The surface this minibinder covered on ribulose-phosphate 3-epimerase from Lactobacillales was a stretch of loops and adjoining helices, with aromatic side chains set among charged ones. All structures and binding effects described here were computed, and none were measured.

Target sequence: MTHHIFPSILDADPKILNDLLRMFEMQHLKGIHIDIMDGNYVPSFGFNERFVKWLSRETNLYLDLHLMVSSPEKYVDKFVEAGASAITVHSDCNEDLYYLITKINSLGIDSGIALNPGFSPESIKYLLPLIRRVLVMTTCPGRVGQNISIMSQKVNWLDKKRKNGNLNYRIAVDGGITSSNIQTFMCANCDDFVSGSYIVKSKTPRENLKKLLRVTDNG

Starting binder: GDDDDEDDLMFFLWYVLRNADEFFEEYDASEEERERLRQLGREYFDDIEGMDELKQFVDYIRNR

In silico complex, binder last:
């Protein structure tokens, strides 16, 4: 029912990051999306544990961690201690997802699974009752790319699955979300929208955020 | 203080790693230097104490 915009701060200029956090708080956002990249799962580097600790001191926003790491298990405890509100792992990581999800749940934070563009949501059907979120990637992880609009079909499948099974996970999308394409995913009954450069690299971040909020709040 | 200095170092290293291709091009990094930075970036991800080694290598590239 309720929709949330989760700004990704990966592409933010460090010099204005505190100003962005204050603006997100003033807009009453639930949280922010934190891209964690280990240089192995993807060839790029994102944020690490130290940055998450800094964020948890600087804001009370829900810290939505997206772990683009090959072997998440060894980092989960550290990120929870650092202040994670949620941890999403990729379906194709090196470890047993069932074990990993139950471990995240046992630490009392929200768990999620991310699906790369080429992966079917059927591959995680037995995990759907155990998770709080499915993150449908609409670009390839760790890469710049245009939004892949056909991924709305996965959102629709996941929405039907949760309605038929009385499941409680939220459906999120991440990758190239702007005011021009967010409606496609709204129509598929997506709940949460990650938007990065459209907000944080804009000359008018507040105006671009408000454009997204107009669509998700009532249009 | 010491916490402010470590935060500044964290932001500096984050910015270098996120913009590694631009950094490599600006300083004409060799293939070996590029791979070394990536290796140190992975070690930094695993171990916060690794910031000093990564910083030393970044400074080496900037000053050689």
């Amino acid at each position: 029912m309720t929709h949330h915009i989760f700004p990704s701060i990966l592409d933010a200029d460090p010099k204005i990051l505190n100003d962005l956090l204050r603006m997100f708080e003033m807009q009453h956002l639930k949280g922010i999306h934190i891209d964690i990249m280990d240089g192995n799962y993807v060839p790029s580097f994102g944020f690490n544990e130290r940055f998450v600790k800094w964020l948890s001191r600087e804001t009370n926003l829900y810290l939505d961690l997206h772990l683009m790491v090959s072997s998440p298990e060894k980092y989960v405890d550290k990120f929870v201690e650092a202040g994670a509100s949620a941890i999403t792992v990729h379906s194709d990581c090196n470890e047993d997802l069932y074990y990993l999800i139950t471990k995240i749940n046992s630490l009392g934070i929200d768990s999620g699974i991310a699906l790369n563009p080429g992966f079917s949501p059927e591959s995680i059907k037995y995990l759907l009752p155990l998770i709080r979120r499915v993150l449908v990637m609409t670009t390839c992880p760790g890469r710049v790319g245009q939004n892949i609009s056909i991924m709305s079909q996965k959102v629709n499948w996941l929405d039907k699955k949760r309605k038929n099974g009385n499941l409680n996970y939220r459906i999120a999308v991440d990758g190239g979300i702007t005011s021009s394409n967010i409606q496609t995913f709204m129509c598929a009954n997506c709940d949460d929208f990650v938007s990065g450069s459209y907000i944080v690299k804009s000359k008018t971040p507040r105006e671009n955020l408000k454009k997204l909020l107009r669509v998700t709040d009532n249009g | 203080g010491d916490d402010d200095d470590e935060d500044d170092l964290m932001f500096f290293l984050w910015y270098v790693l996120r913009n590694a291709d631009e950094f490599f091009e600006e300083y004409d990094a060799s293939e070996e230097e590029r791979e070394r930075l990536r290796q140190l970036g992975r070690e930094y991800f695993d171990d916060i104490e690794g910031m000093d080694e990564l910083k030393q290598f970044v400074d080496y590239i900037r000053n050689r």

The binder's first helix lay across the target's Pro14, Phe47, Arg50, Phe51 and Trp54. Its second reached the loop around target Met37 and the helix bearing Tyr75, while its third touched Glu49 and Arg50. Each mutant was built on the baseline, the best design up to that point, and compared with it.

## Mutant 1: Leu17Phe and Arg38Tyr

With Leu17Phe in the first helix and Arg38Tyr in the second, predicted affinity fell. Binder Leu17 had rested against the target's Phe45, which Arg38 only grazed. Both new rings packed against that phenylalanine, so surrounding it with aromatics brought no net benefit. The contacts did not reveal which change was costly.

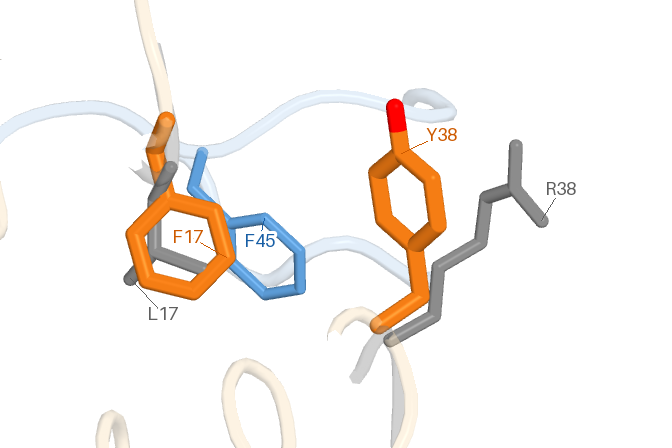
Leu17Phe and Arg38Tyr beside target Phe45, with old side chains in gray, new ones in orange and target residues in blue. Each close-up shows one of several predicted models, with close polar atoms joined by dashes; a bond that most other predictions lack is treated as absent in the text.

## Mutant 2: Met10Tyr

Met10Tyr, in the first helix, made a poorer predicted binder. The methionine had lain against the target's Arg50, Phe51 and Trp54. Tyrosine added a hydrogen bond to Asn48 but lost Trp54, and binder Asp7 lost its salt bridge to target Arg57. A rigid ring may have followed this surface less well than a flexible chain.

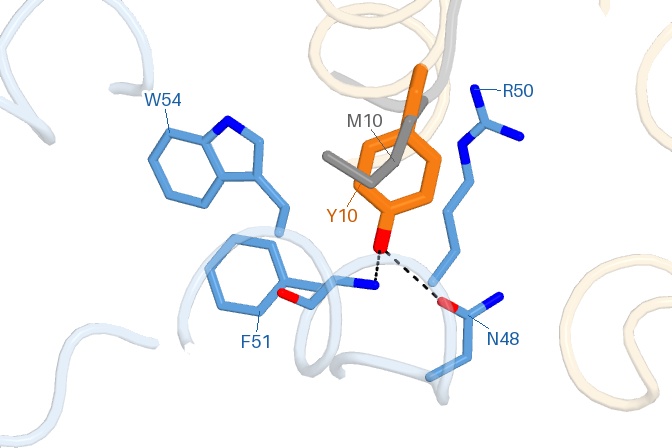
Met10Tyr with target Asn48, Arg50, Phe51 and Trp54.

## Mutant 3: Arg38Lys

Arg38Lys left predicted affinity about the same. Lysine kept the positive charge and, like arginine, only brushed the target's Phe45, as suited a position on the fringe of the interface. The starting design remained the baseline.

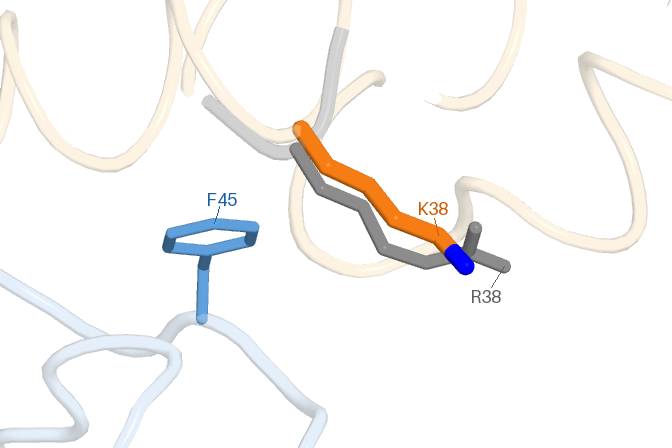
Arg38Lys near target Phe45.

## Mutant 4: Met10Ile and Arg38Tyr

The modelled interaction got weaker with Met10Ile and Arg38Tyr. Isoleucine held on to the target's Arg50 and Phe51 but no longer reached Trp54, while Tyr38 again leaned on target Phe45. The shorter, branched side chain at position 10 was a plausible cause, though the tyrosine could have contributed.

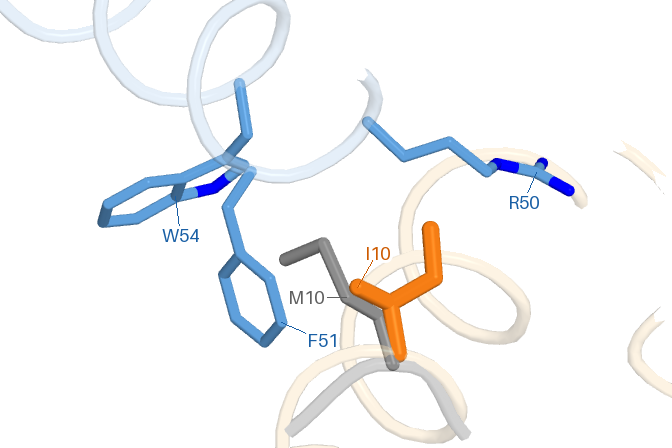
Met10Ile with target Arg50, Phe51 and Trp54.

## Mutant 5: Leu37Phe

Leu37Phe, in the second helix, gave a better predicted binder. Neither leucine nor phenylalanine made steady contact with the target, so the interface offered no direct explanation. The larger side chain may have improved packing within the binder. This mutant became the baseline.

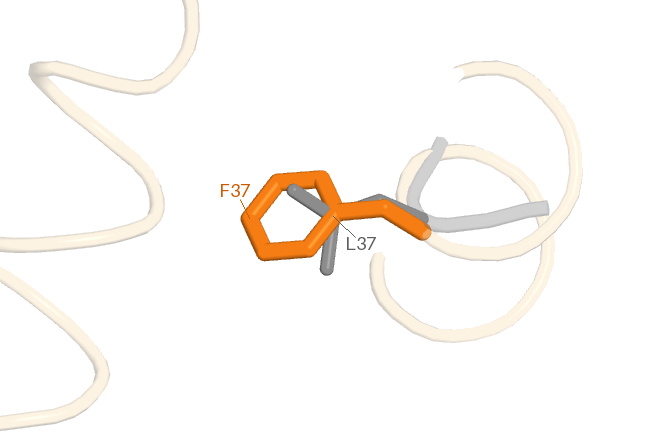
Leu37Phe, with no target residue close enough to be drawn.

## Mutant 6: Tyr44His and Asp46Pro

Predicted affinity dropped sharply with Tyr44His and Asp46Pro, both in the second helix. Tyr44 had only skimmed the target's Asn48, whereas Asp46 had formed a salt bridge with Lys74, a hydrogen bond to Tyr75 and a backbone hydrogen bond to Lys78.

The mutant could not be placed on the target with confidence, leaving its contacts unknown. Proline lacks an amide hydrogen and restricts the backbone, so it may have distorted this end of the helix, but its effect was not separated from the histidine's.

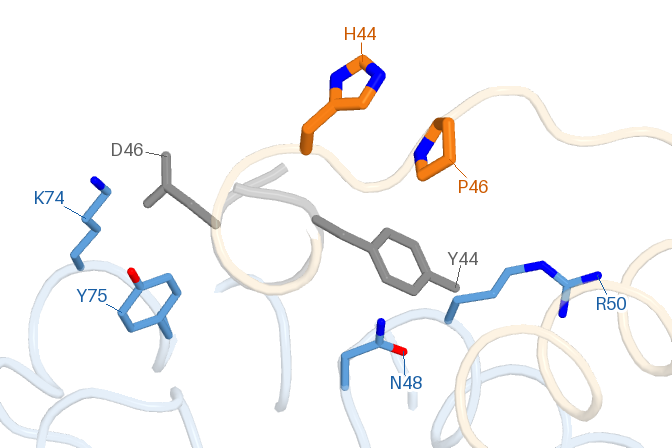
Asp46Pro and Tyr44His laid onto the earlier design's pose, with target Asn48, Arg50, Lys74 and Tyr75.

## Mutant 7: Glu6Gln and Arg18Leu

Glu6Gln and Arg18Leu, toward opposite ends of the first helix, decreased predicted affinity. Binder Glu6 had formed a salt bridge with the target's Arg50, which glutamine hardly touched. Arg18 had paired with target Asp11 and hydrogen-bonded to the backbone of Leu10, while leucine kept only the packing against Leu10. Each change removed a complementary charge, and either could have accounted for the decline.

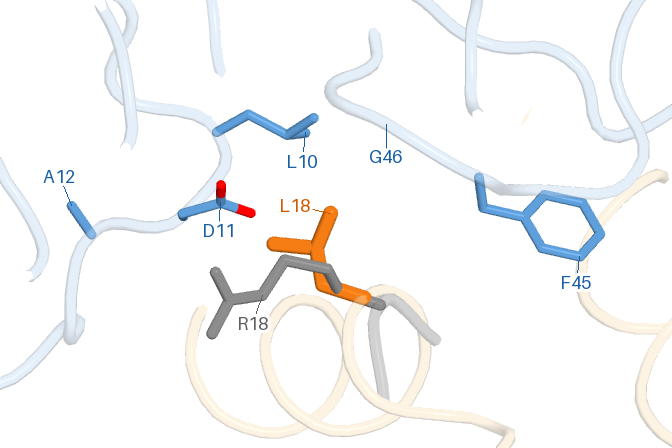
Arg18Leu with target Leu10, Asp11, Ala12, Phe45 and Gly46.

## Mutant 8: Phe45Trp and Ile48Tyr

Combining Phe45Trp in the second helix with Ile48Tyr in the third produced a poorer predicted binder. The binder's Phe45 had nestled among target Ile36, Met37, Asp38, Asn48, Val69, Tyr75 and Phe79. Tryptophan kept most of these neighbours and added hydrogen bonds to the target backbone, but lost Phe79. Tyr48 lay against target Arg50, where isoleucine had touched Glu49.

Binder Trp14 also lost its contact with target Phe51. The extra bulk may have shifted the binder enough to outweigh the new bonds.

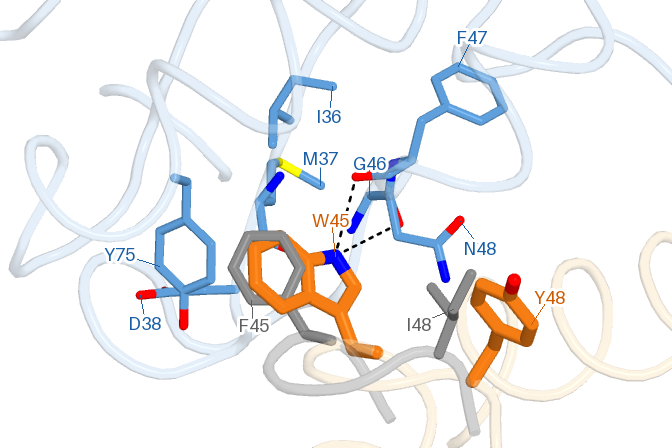
Phe45Trp and Ile48Tyr with target Ile36, Met37, Asp38, Gly46, Phe47, Asn48 and Tyr75.

## Mutant 9: Phe11Leu and Asp46Ala

With Phe11Leu and Asp46Ala, the modelled interaction became much weaker. Phe11, in the first helix, had spanned the target's Pro14, Phe51 and Trp54, and the smaller leucine fell short of Pro14. Alanine kept none of Asp46's links to target Lys74, Tyr75 and Lys78. Hydrophobic packing and polar bonds were lost together, so this mutant alone could not show which mattered more.

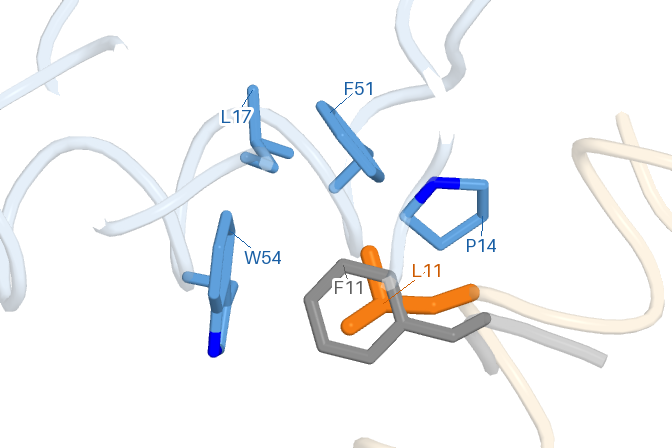
Phe11Leu with target Pro14, Leu17, Phe51 and Trp54.

## Mutant 10: Tyr15Glu

Predicted affinity held roughly steady with Tyr15Glu in the first helix. Glutamate packed against the target's Pro14, as tyrosine had, suggesting that no ring was needed there. Nearby, binder Arg18 lost its salt bridge to target Asp11 but gained a hydrogen bond to the backbone of Ala12. The baseline kept its tyrosine.

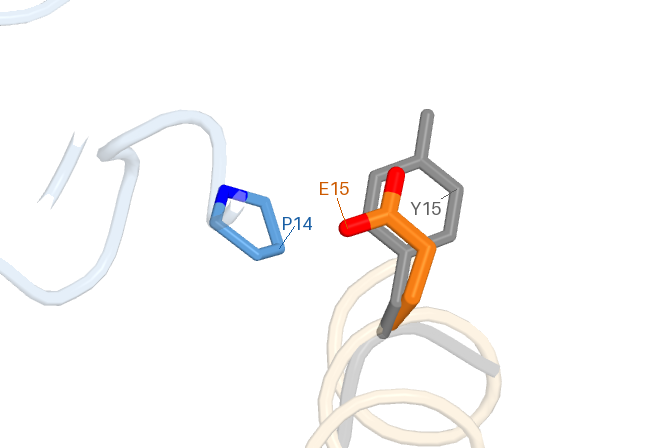
Tyr15Glu beside target Pro14.

## Mutant 11: Phe11Arg and Tyr15Ser

Phe11Arg with Tyr15Ser made a far poorer predicted binder. Arginine kept contact with the target's Trp54 but gave up Pro14 and Phe51, and serine scarcely reached Pro14. Since position 15 had already tolerated losing its ring, the likelier cause was a charge replacing phenylalanine on this hydrophobic patch, although neither change was tested alone.

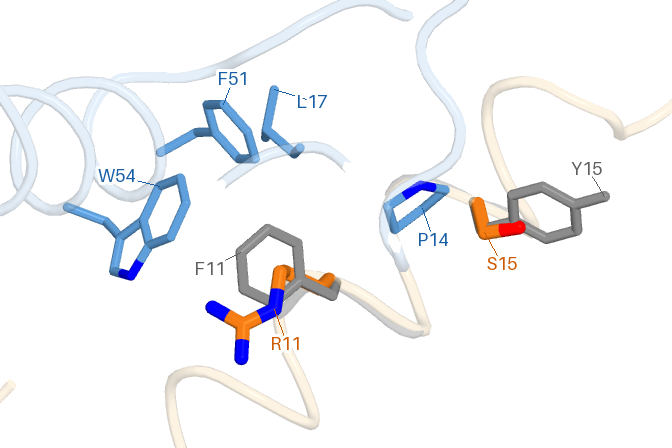
Phe11Arg and Tyr15Ser with target Pro14, Leu17, Phe51 and Trp54.

## Mutant 12: Met10Val

Met10Val on its own caused a large fall in predicted affinity. Valine touched only the target's Arg50, leaving behind the Phe51 and Trp54 rings that methionine had reached. Binder Asp7 also lost its salt bridge to Arg50, and Trp14 its contact with Phe51. Hydrophobicity was apparently not enough at position 10 without the length to go with it.

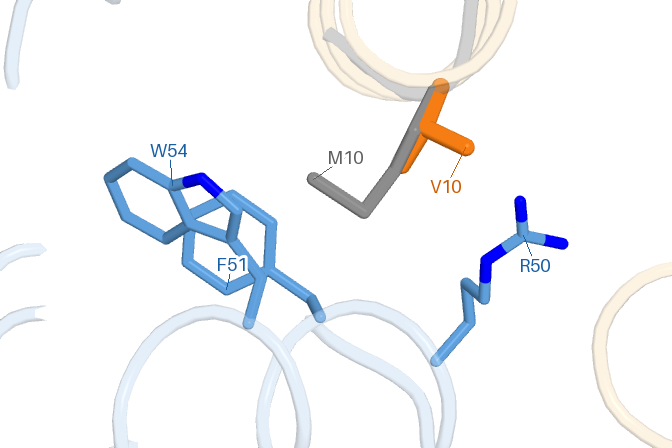
Met10Val with target Arg50, Phe51 and Trp54.

## Mutant 13: Trp14Tyr and Ile48Val

Predicted affinity rose with Trp14Tyr in the first helix and Ile48Val in the third. Tryptophan had packed against the target's Pro14, Phe47 and Phe51. Tyrosine kept Phe47 and Phe51, traded Pro14 for Gly46 and hydrogen-bonded to the backbone of Leu10. Valine touched target Arg50 in place of Glu49, and binder Arg18 gained a hydrogen bond to the backbone of target Phe45.

A slimmer ring with a polar tip may have fitted the target's loops better, but the credit belonged to the pair. Both changes joined Leu37Phe in the new baseline.

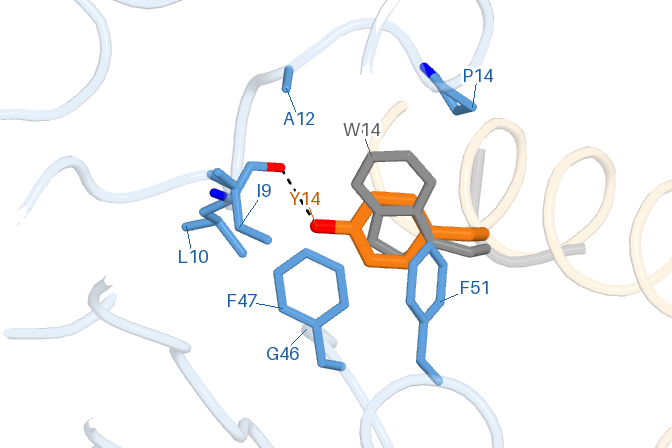
Trp14Tyr with target Ile9, Leu10, Ala12, Pro14, Gly46, Phe47 and Phe51.

## Mutant 14: Asp46Ala

Asp46Ala alone made little difference to predicted affinity and was not kept. The salt bridge to the target's Lys74 and the hydrogen bond to Tyr75 disappeared, while the backbone bond to Lys78 survived. Exposed polar pairs often contribute little because water competes for them. This pointed to Phe11Leu as the main liability in mutant 9, though that mutant had a different baseline and had lost the Lys78 bond too.

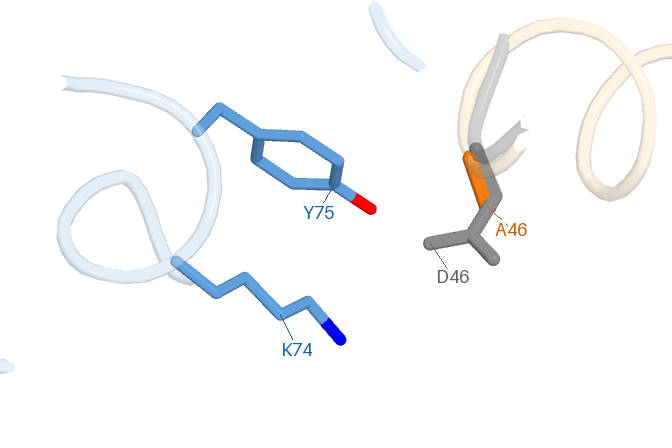
Asp46Ala with target Lys74 and Tyr75.

## Mutant 15: Met10Gln and Phe11Trp

The neighbouring changes Met10Gln and Phe11Trp weakened the modelled interaction. Glutamine hydrogen-bonded to the target's Arg50 but lost methionine's packing against Phe51 and Trp54. Tryptophan kept all of Phe11's partners and added target Leu17. The contacts cast more suspicion on the polar glutamine, without clearing the larger ring.

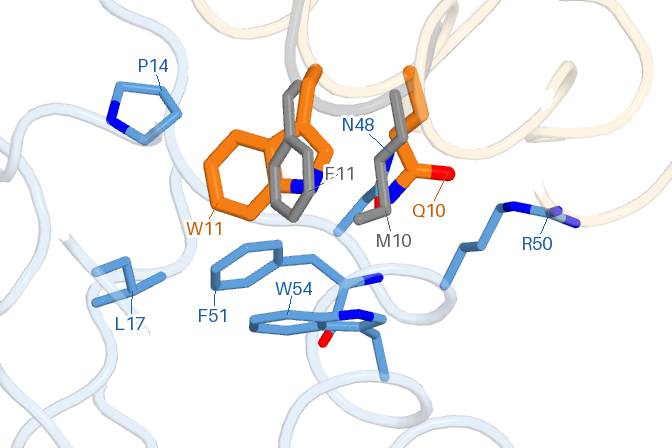
Met10Gln and Phe11Trp with target Pro14, Leu17, Asn48, Arg50, Phe51 and Trp54.

## Mutant 16: Tyr15Glu

On this baseline, Tyr15Glu left the modelled interaction essentially unchanged. Tyr15 no longer had a steady partner on the target. Glutamate touched Pro14 but also came close to the like-charged Asp13, while binder Asp7 gained a salt bridge to target Arg57. Small gains and penalties may have cancelled, and the tyrosine stayed.

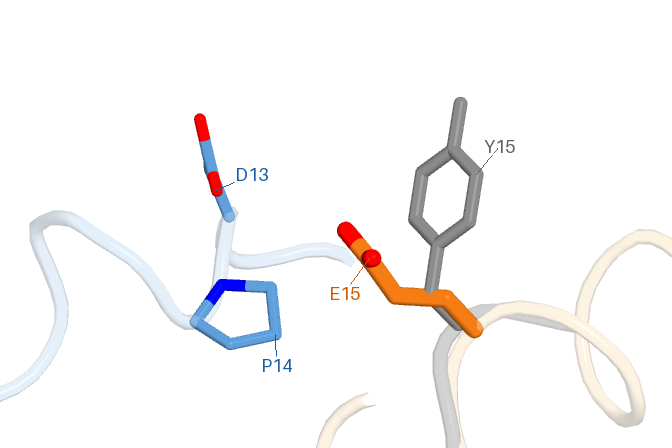
Tyr15Glu with target Asp13 and Pro14.

## Mutant 17: Met10Ile and Leu17Val

Met10Ile and Leu17Val decreased predicted affinity steeply. Isoleucine reached only the target's Arg50, and binder Tyr14 lost Phe51, while Val17 still packed against target Phe45. The retreat from Phe51 and Trp54 resembled that of Met10Val. Both new residues also branch next to the backbone, which suits helices poorly and may have added to the cost.

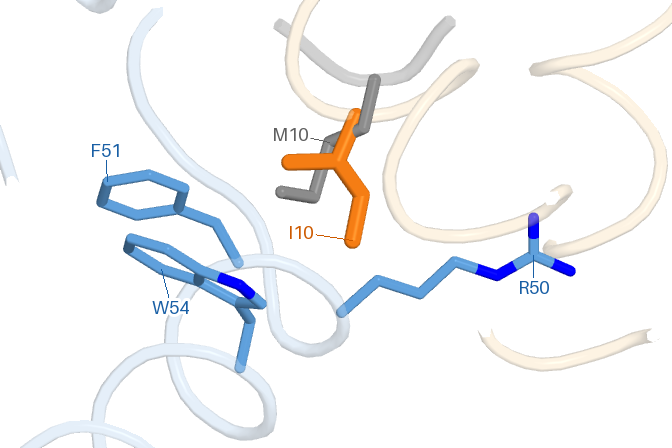
Met10Ile with target Arg50, Phe51 and Trp54.

## Mutant 18: Phe11Arg and Arg18His

Phe11Arg together with Arg18His was a much poorer predicted binder. In the baseline, Phe11 had covered the target's Pro14, Phe51 and Trp54, and Arg18 had engaged Leu10, Asp11 and the backbone of Phe45. No reliable pose emerged for the mutant. Arginine was probably again ill suited to the hydrophobic patch, and histidine, shorter and mostly uncharged, was unlikely to replace the salt bridge.

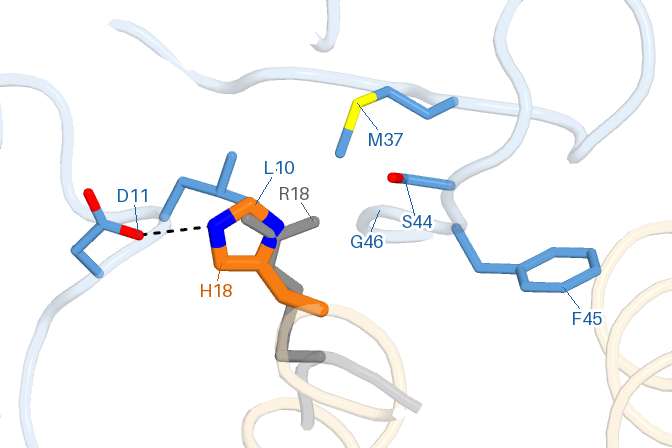
Arg18His with target Leu10, Asp11, Met37, Ser44, Phe45 and Gly46.

## What the target wants from a binder

The best design overall was mutant 13, carrying Trp14Tyr, Leu37Phe and Ile48Val. It was a far better predicted binder than the starting design, and its interface was modelled with confidence.

Final binder: GDDDDEDDLMFFLYYVLRNADEFFEEYDASEEERERFRQLGREYFDDVEGMDELKQFVDYIRNR

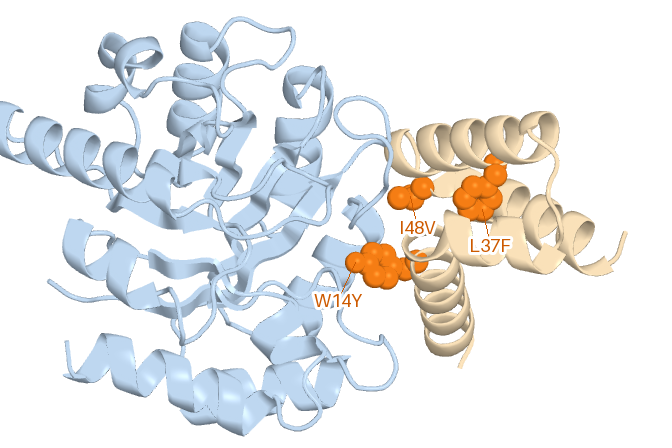
The final complex, with the target in pale blue, the binder in pale orange and side chains that differ from the start as orange spheres.

The predictions favored a hydrophobic face on the first helix against the target's Pro14, Phe51 and Trp54. Binder position 10 did best with long, flexible methionine, and every replacement lost Trp54. Position 11 did best with phenylalanine, although its alternatives were tried only alongside other changes. Tyrosine at 14, bonded to the target backbone, was favored together with a small valine at 48.

On the second helix, the predictions supported keeping the binder's Phe45 in the pocket by target Ile36, Val69 and Tyr75, and Phe37 away from the interface. Around these, the best design retained Leu17 against target Phe45, acidic residues at 6 and 7 facing Arg50, and Arg18 facing Asp11. Glutamate at 15, lysine at 38 and alanine at 46 were each tolerated.

The predictions argued against short, branched, polar or aromatic residues at 10. With less certainty, because the changes came in pairs, they also disfavored a smaller or charged residue at 11, extra bulk at 17 and 38 or at 45 and 48, proline at 46, and removing the charges at 6 and 18.